Nanobody design against a LytTR family transcriptional regulator

The target is a LytTR family transcriptional regulator from a Bacteroidota bacterium, possibly a single domain of it: MEQMPLKWIALPQNGGYVLSDVKDILYCESDGNYSTVYMQDGSRHLACRKLKEMEARLPKECFVRIHHGYLVNLFHVKKYHRGDGGQVELSNGLRLDVSRRKKQAFLERLIVV

The starting nanobody, numbered sequentially along the chain, is: EVQLQESGGGLVQAGGSLRLSCAASGRTDSIFVMGWFRQAPGKEREFVAEIKRRSGRTYYADSVKGRFTISRDNAKNTVYLQMNSLKPEDTAVYYCAAITIASGRFAYWGQGTQVTVSS

Predicted starting complex, target first:
Amino acid sequence: MEQMPLKWIALPQNGGYVLSDVKDILYCESDGNYSTVYMQDGSRHLACRKLKEMEARLPKECFVRIHHGYLVNLFHVKKYHRGDGGQVELSNGLRLDVSRRKKQAFLERLIVV
Amino acid sequence: EVQLQESGGGLVQAGGSLRLSCAASGRTDSIFVMGWFRQAPGKEREFVAEIKRRSGRTYYADSVKGRFTISRDNAKNTVYLQMNSLKPEDTAVYYCAAITIASGRFAYWGQGTQVTVSS
């Protein structure tokens, strides 16, 4: 159990941080030893953490790893397009690949009817 | 501040190739994404390609996938756009753009370089 339930993320900007609600994150993308955080408002922020570290720190009930390069916010996933691993489509229309290894774990987060 | 200078535009026959360059100067250590956009007469500026400075990961608009390649030389603070199999619809002014840690968006733009593809 986490020491403190925190739904806020500190995003680096101009010698300090902008505090944002984690619900406003669309997805995080691997960027070498860093991660790019893509926000609902179209801004992008460079986080000083690898994607695996982002995955560990963000709320697991909302965030799922769909690819070695992508961690998505389920609240913003609107469609799933079938394929080898398939693709998710986010609320902004962006499509992101789901890797074959991650497909089953992602689908298990859904109630498939 | 960041300044961007494009070069390499020109006139080329359909099916031909051009290579664009964009040199960044100023506070280049703050750049984490560089990219290319284009604007044809009477149309809105559209995304072409981008590259992450650190990882080198690239992204392309569907209309150019397989024909255009973005690359970088971090030592020179320069990105390139190799344009192959050019079509008349690729005719546009091509702009280099950058995202910095502070901007979070494409906030720095070059002056543009004209690419004209004749049929």

All structures and binding outcomes here are computed predictions, and none comes from an experiment.

1. What does Y59H do to the starting design, our first reference? Y59, in the binder's CDR2, hydrogen-bonds to target E29. Result: The variant is predicted to bind more tightly and becomes the reference. H59 makes no lasting contact, and binder S55 loses its backbone hydrogen bond to target D31, so the contacts do not explain the gain.

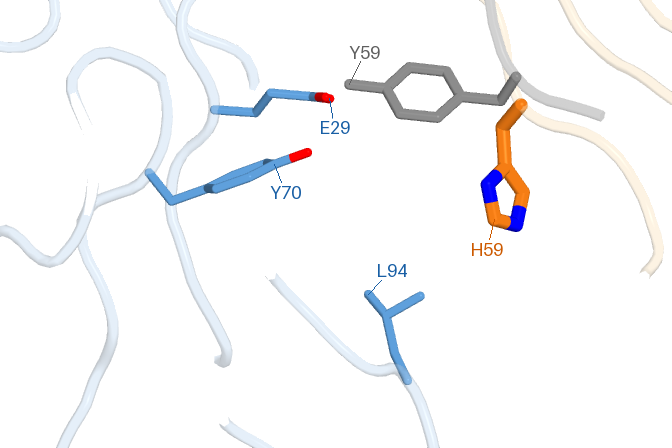
Y59H near target E29, Y70 and L94, with the old side chain gray, the new one orange and target residues blue. Throughout, dashed lines are the polar contacts of just the one model drawn; the text goes by what most predictions agree on, which may be fewer bonds.

2. What happens with F32W/K52S? F32, in CDR1, rests against target R44 and L46. K52, in CDR2, forms a salt bridge with target E29, hydrogen-bonds to T36 and Y38, and lies against D31 and T36. Result: Tighter binding is predicted, and both mutations enter the reference. W32 covers target T36, R44, H45 and L46, while W32 and S52 each hydrogen-bond to D31. Binder R57 gains contacts with target D31 and T36, though it also nears the like-charged R44. The larger ring may bury more surface while serine makes room, but neither mutation can be credited alone.

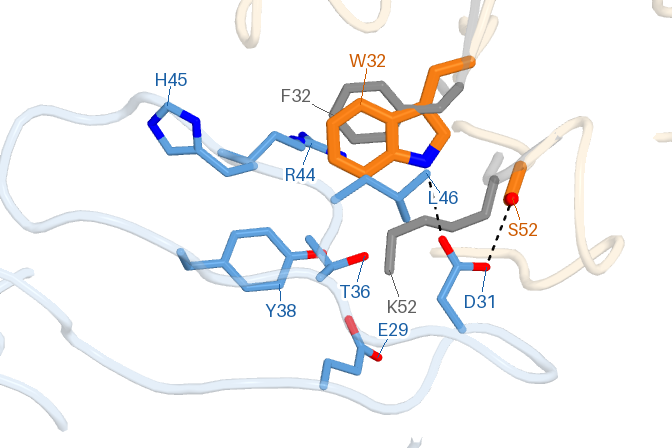
F32W/K52S with target E29, D31, T36, Y38, R44, H45 and L46.

3. How does W32Q fare? The binder's tryptophan hydrogen-bonds to target D31 and lies across T36, R44, H45 and L46. Result: This variant is predicted to bind far more weakly, and W32 stays. No reliable binding arrangement emerges. Glutamine can donate a hydrogen bond, but probably cannot replace the ring's broad, rigid face.

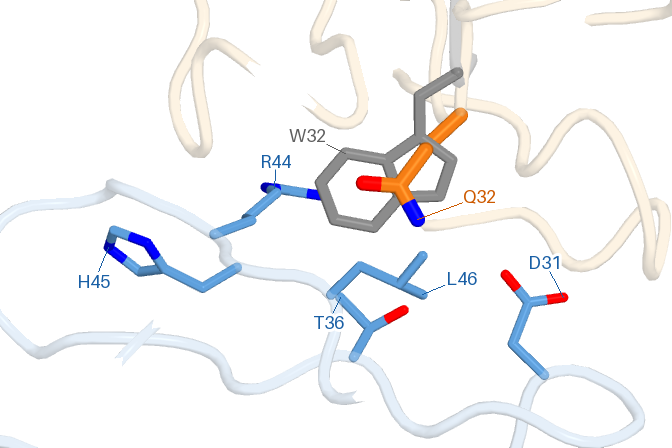
W32Q with target D31, T36, R44, H45 and L46.

4. What follows from R54L in CDR2? The arginine leans against target Y34 and L46. Result: The design is predicted to bind more tightly, so L54 joins the reference. Leucine keeps both contacts, and binder I101 now settles against target L46. An aromatic ring and a leucine form a nonpolar patch, which plausibly suits a hydrocarbon side chain better than a charged one.

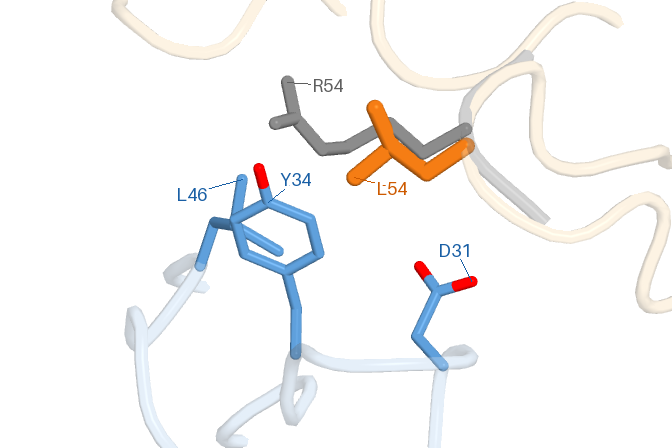
R54L with target D31, Y34 and L46.

5. And R53L, one position earlier in the same loop? R53 has no persistent contact with the target. Result: Predicted binding is about the same, and the reference keeps R53. Leucine finds no partner either. The same exchange that helped next door probably achieves little here because there is no target surface to cover.

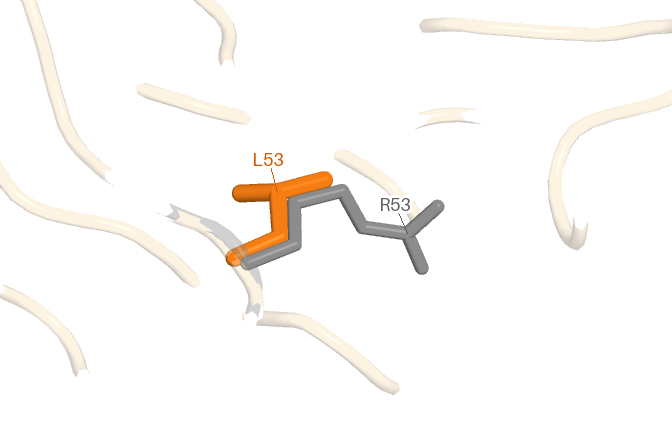
R53L, with no target residue near enough to be drawn.

6. What about I101V/G104S in CDR3? I101 touches target L46, and G104 makes a backbone-to-backbone hydrogen bond with target R44. Result: The pair is predicted to bind about as tightly as the reference and is not kept. V101 only grazes L46, while S104 preserves the hydrogen bond. A bond between main chains can survive a side-chain change, and a small serine appears to fit.

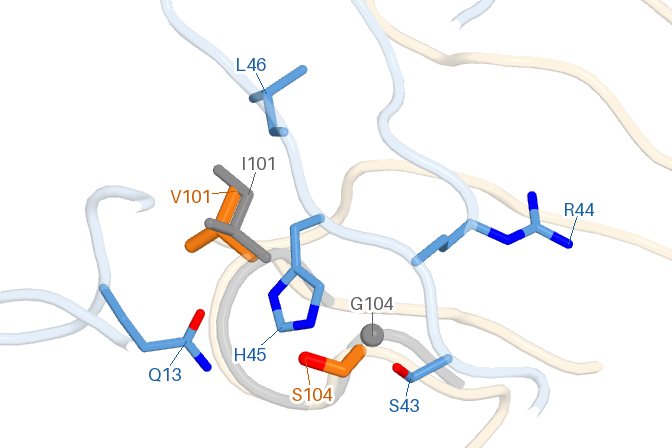
I101V/G104S with target Q13, S43, R44, H45 and L46.

7. How does W32L compare? It puts a branched, nonpolar side chain where tryptophan meets target D31, T36, R44, H45 and L46. Result: Far weaker binding is predicted, leaving the reference unchanged. The variant cannot be placed on the target with confidence. With glutamine also faring badly, the likely requirement is a flat aromatic surface, which can lie against an arginine in a way leucine cannot.

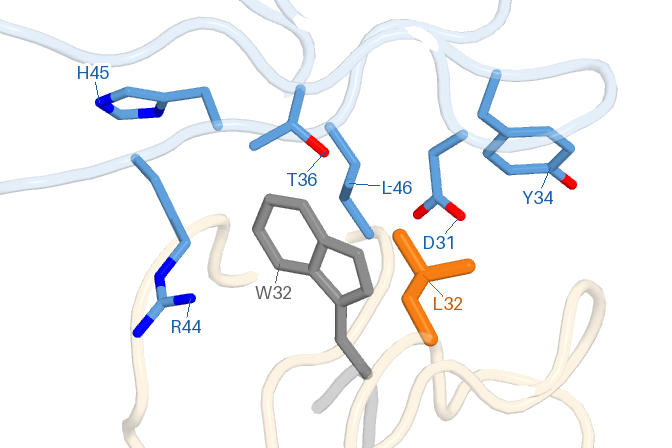
W32L with target D31, Y34, T36, R44, H45 and L46.

8. What does L54V do? The binder's leucine spans target Y34 and L46. Result: There is little change in predicted binding, and L54 remains. The shorter valine still touches Y34 but no longer reaches L46. Since arginine reached both and did less well than leucine, nonpolar character may matter more here than length.

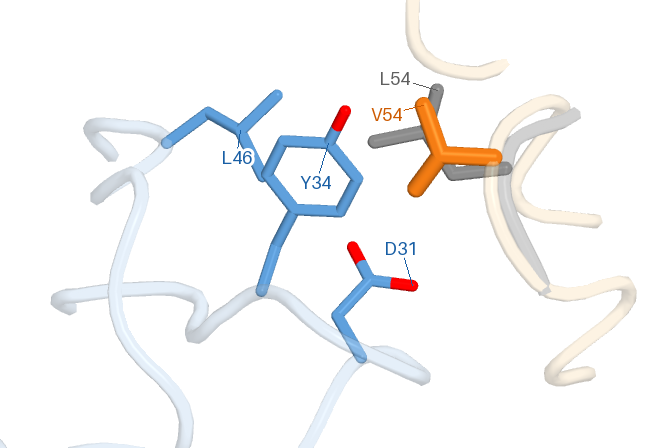
L54V with target D31, Y34 and L46.

9. What comes of S52R/R105H? S52 hydrogen-bonds to target D31. R105, in CDR3, forms a salt bridge with target D41, hydrogen-bonds to its backbone and rests against S43. Result: The pair is predicted to bind far more weakly and is dropped. The modelled complex is too uncertain to read for contacts. Arginine might crowd binder W32 and R57, and the shorter, mostly neutral histidine might lose the pairing with D41, but this trial cannot separate the two effects.

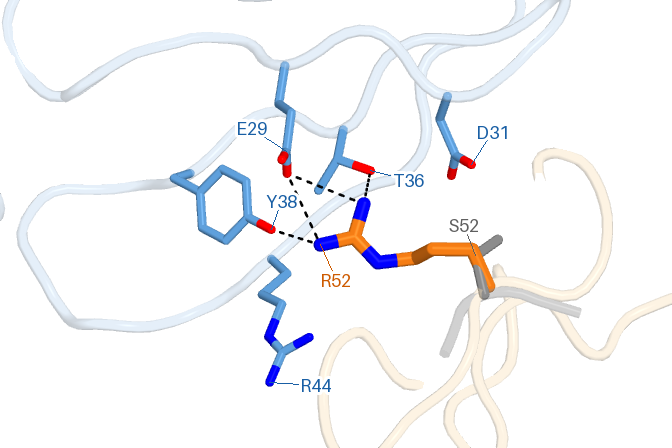
The S52R mutation with target E29, D31, T36, Y38 and R44.

10. What does I101V do on its own? It removes one carbon from the CDR3 side chain touching target L46. Result: Predicted binding hardly moves, and I101 is retained. Valine again makes only faint contact, suggesting that close packing here contributes little. Read with trial 6, this also implies that G104S is roughly neutral.

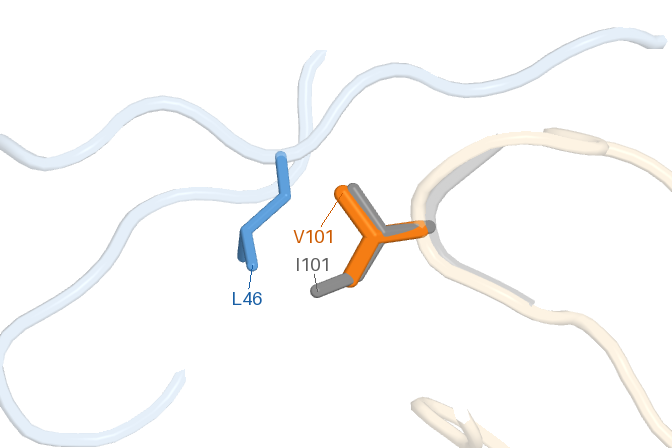
I101V with target L46.

11. How do W32L/L54R behave together? W32 hydrogen-bonds to target D31 and covers T36, R44, H45 and L46, while L54 touches Y34 and L46. Result: The double mutant is predicted to bind far more weakly, and neither mutation is kept. It adopts no dependable position on the target. W32L alone did as much in trial 7, so we learn only that restoring R54 does not rescue it.

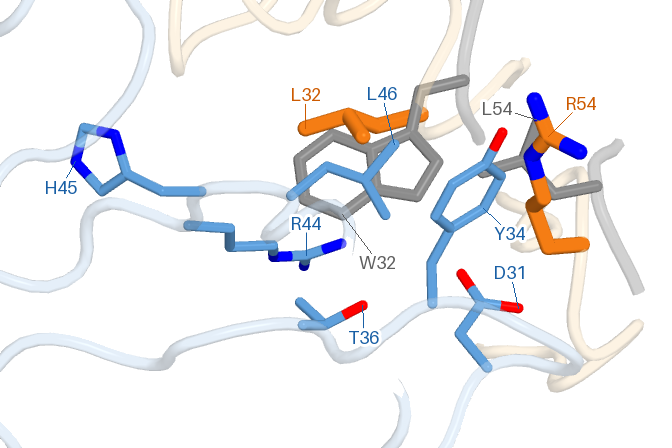
W32L/L54R with target D31, Y34, T36, R44, H45 and L46.

12. What is the effect of I99A in CDR3? The isoleucine lies against target R44. Result: Predicted binding is far weaker, so I99 stays. Alanine makes no stable contact, and binder L54 also loses touch with target Y34. That second loss, in another loop, suggests that the bulk of I99 helps seat the whole binder as well as flanking R44.

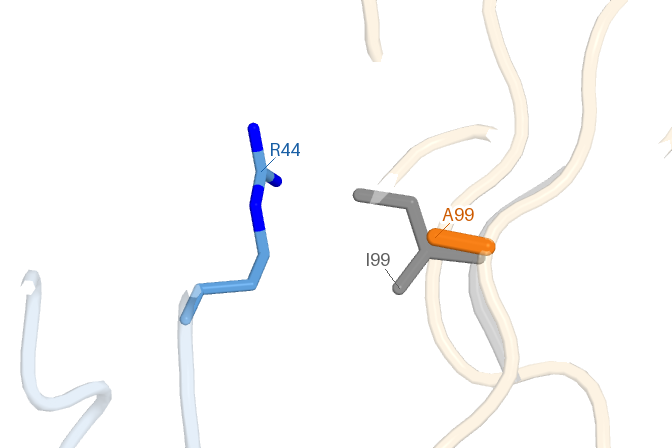
I99A with target R44.

13. Where does W32H leave the design? A smaller aromatic ring replaces the one that bonds to target D31 and covers T36, R44, H45 and L46. Result: It is predicted to bind more weakly, though the loss is less severe than with glutamine or leucine, and W32 is retained. H32 keeps the D31 hydrogen bond and touches T36 and L46, but loses R44 and H45. A ring seems to preserve the binding arrangement, as the starting phenylalanine did, with tryptophan covering the most surface.

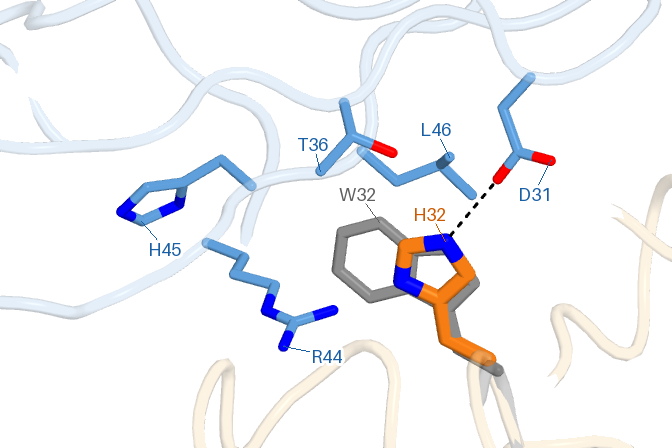
W32H with target D31, T36, R44, H45 and L46.

14. What does V33Y bring to CDR1? The valine only brushes target R44. Result: The variant is predicted to bind about as tightly as the reference, which keeps V33. Tyrosine lies against R44 and hydrogen-bonds to target T36, yet these additions bring no clear gain. Perhaps the cost of accommodating a large polar side chain offsets them.

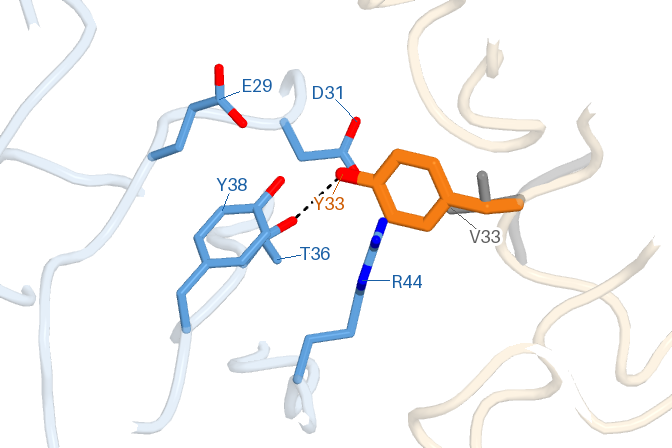
V33Y with target E29, D31, T36, Y38 and R44.

15. What happens with E50S in CDR2? The glutamate forms a salt bridge with target R44. Result: Far weaker binding is predicted, and E50 remains. No trustworthy complex is obtained. Serine is short and neutral, so it probably leaves the charge of R44 unbalanced among binder W32, I99 and the positive R57.

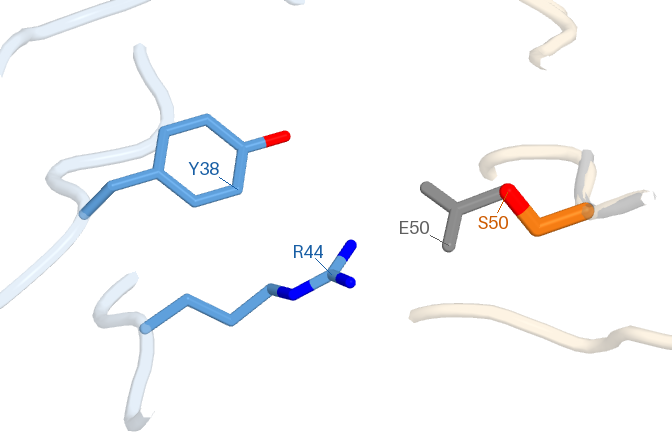
E50S laid onto the earlier design's pose, with target Y38 and R44.

16. What is the effect of W32L/S52R? Both original residues hydrogen-bond to target D31, and W32 also covers T36, R44, H45 and L46. Result: This combination is predicted to bind far more weakly and is set aside. Its placement on the target is unresolved. W32L is enough to account for that, so the effect of S52R alone remains unknown.

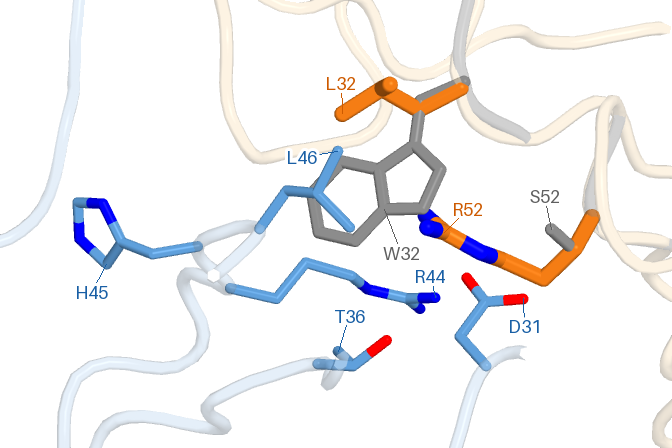
W32L/S52R laid onto the earlier design's pose, with target D31, T36, R44, H45 and L46.

The best design overall is the reference from trial 4, carrying F32W/K52S/R54L/Y59H. It is predicted to bind far more tightly than the start, with a confidently modelled interface: EVQLQESGGGLVQAGGSLRLSCAASGRTDSIWVMGWFRQAPGKEREFVAEISRLSGRTHYADSVKGRFTISRDNAKNTVYLQMNSLKPEDTAVYYCAAITIASGRFAYWGQGTQVTVSS

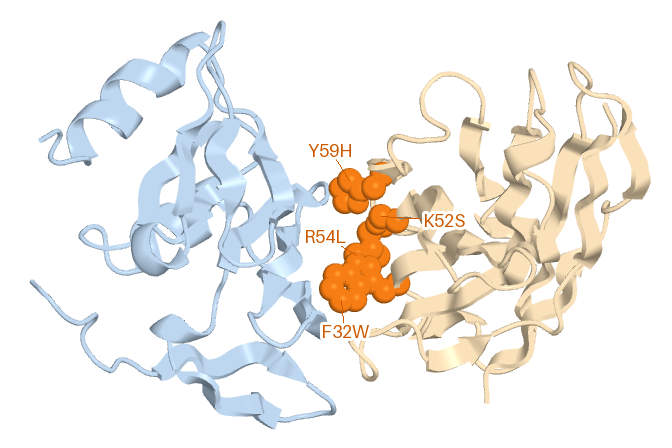
The final complex, with the target pale blue, the binder pale orange and side chains that differ from the start as orange spheres.

What does this target want from a binder? The predictions favor surrounding target R44, on its strand surface, with a large aromatic ring at binder position 32, an acid at 50 and a bulky nonpolar side chain at 99. W32, E50 and I99 supply these, and G104 adds a backbone bond that serine can also make. For target Y34 and L46, a nonpolar residue at binder 54 is favored, either leucine or valine.

The target's acids meet hydrogen-bond donors and positive charges. In the final model, binder W32, S52 and S55 bond to D31, R57 pairs with E29 and D31, and H59 now bonds to E29. Binder R105 pairs with target D41, and the backbone of A102 bonds to Q13. Most of these contacts were not tested individually.

The predictions argue against a smaller or nonaromatic replacement for W32, against trimming I99 to alanine, against removing the charge of E50, and against combining S52R with R105H. Binder positions 33, 53, 101 and 104 tolerate the substitutions tried, but show no predicted gain from them.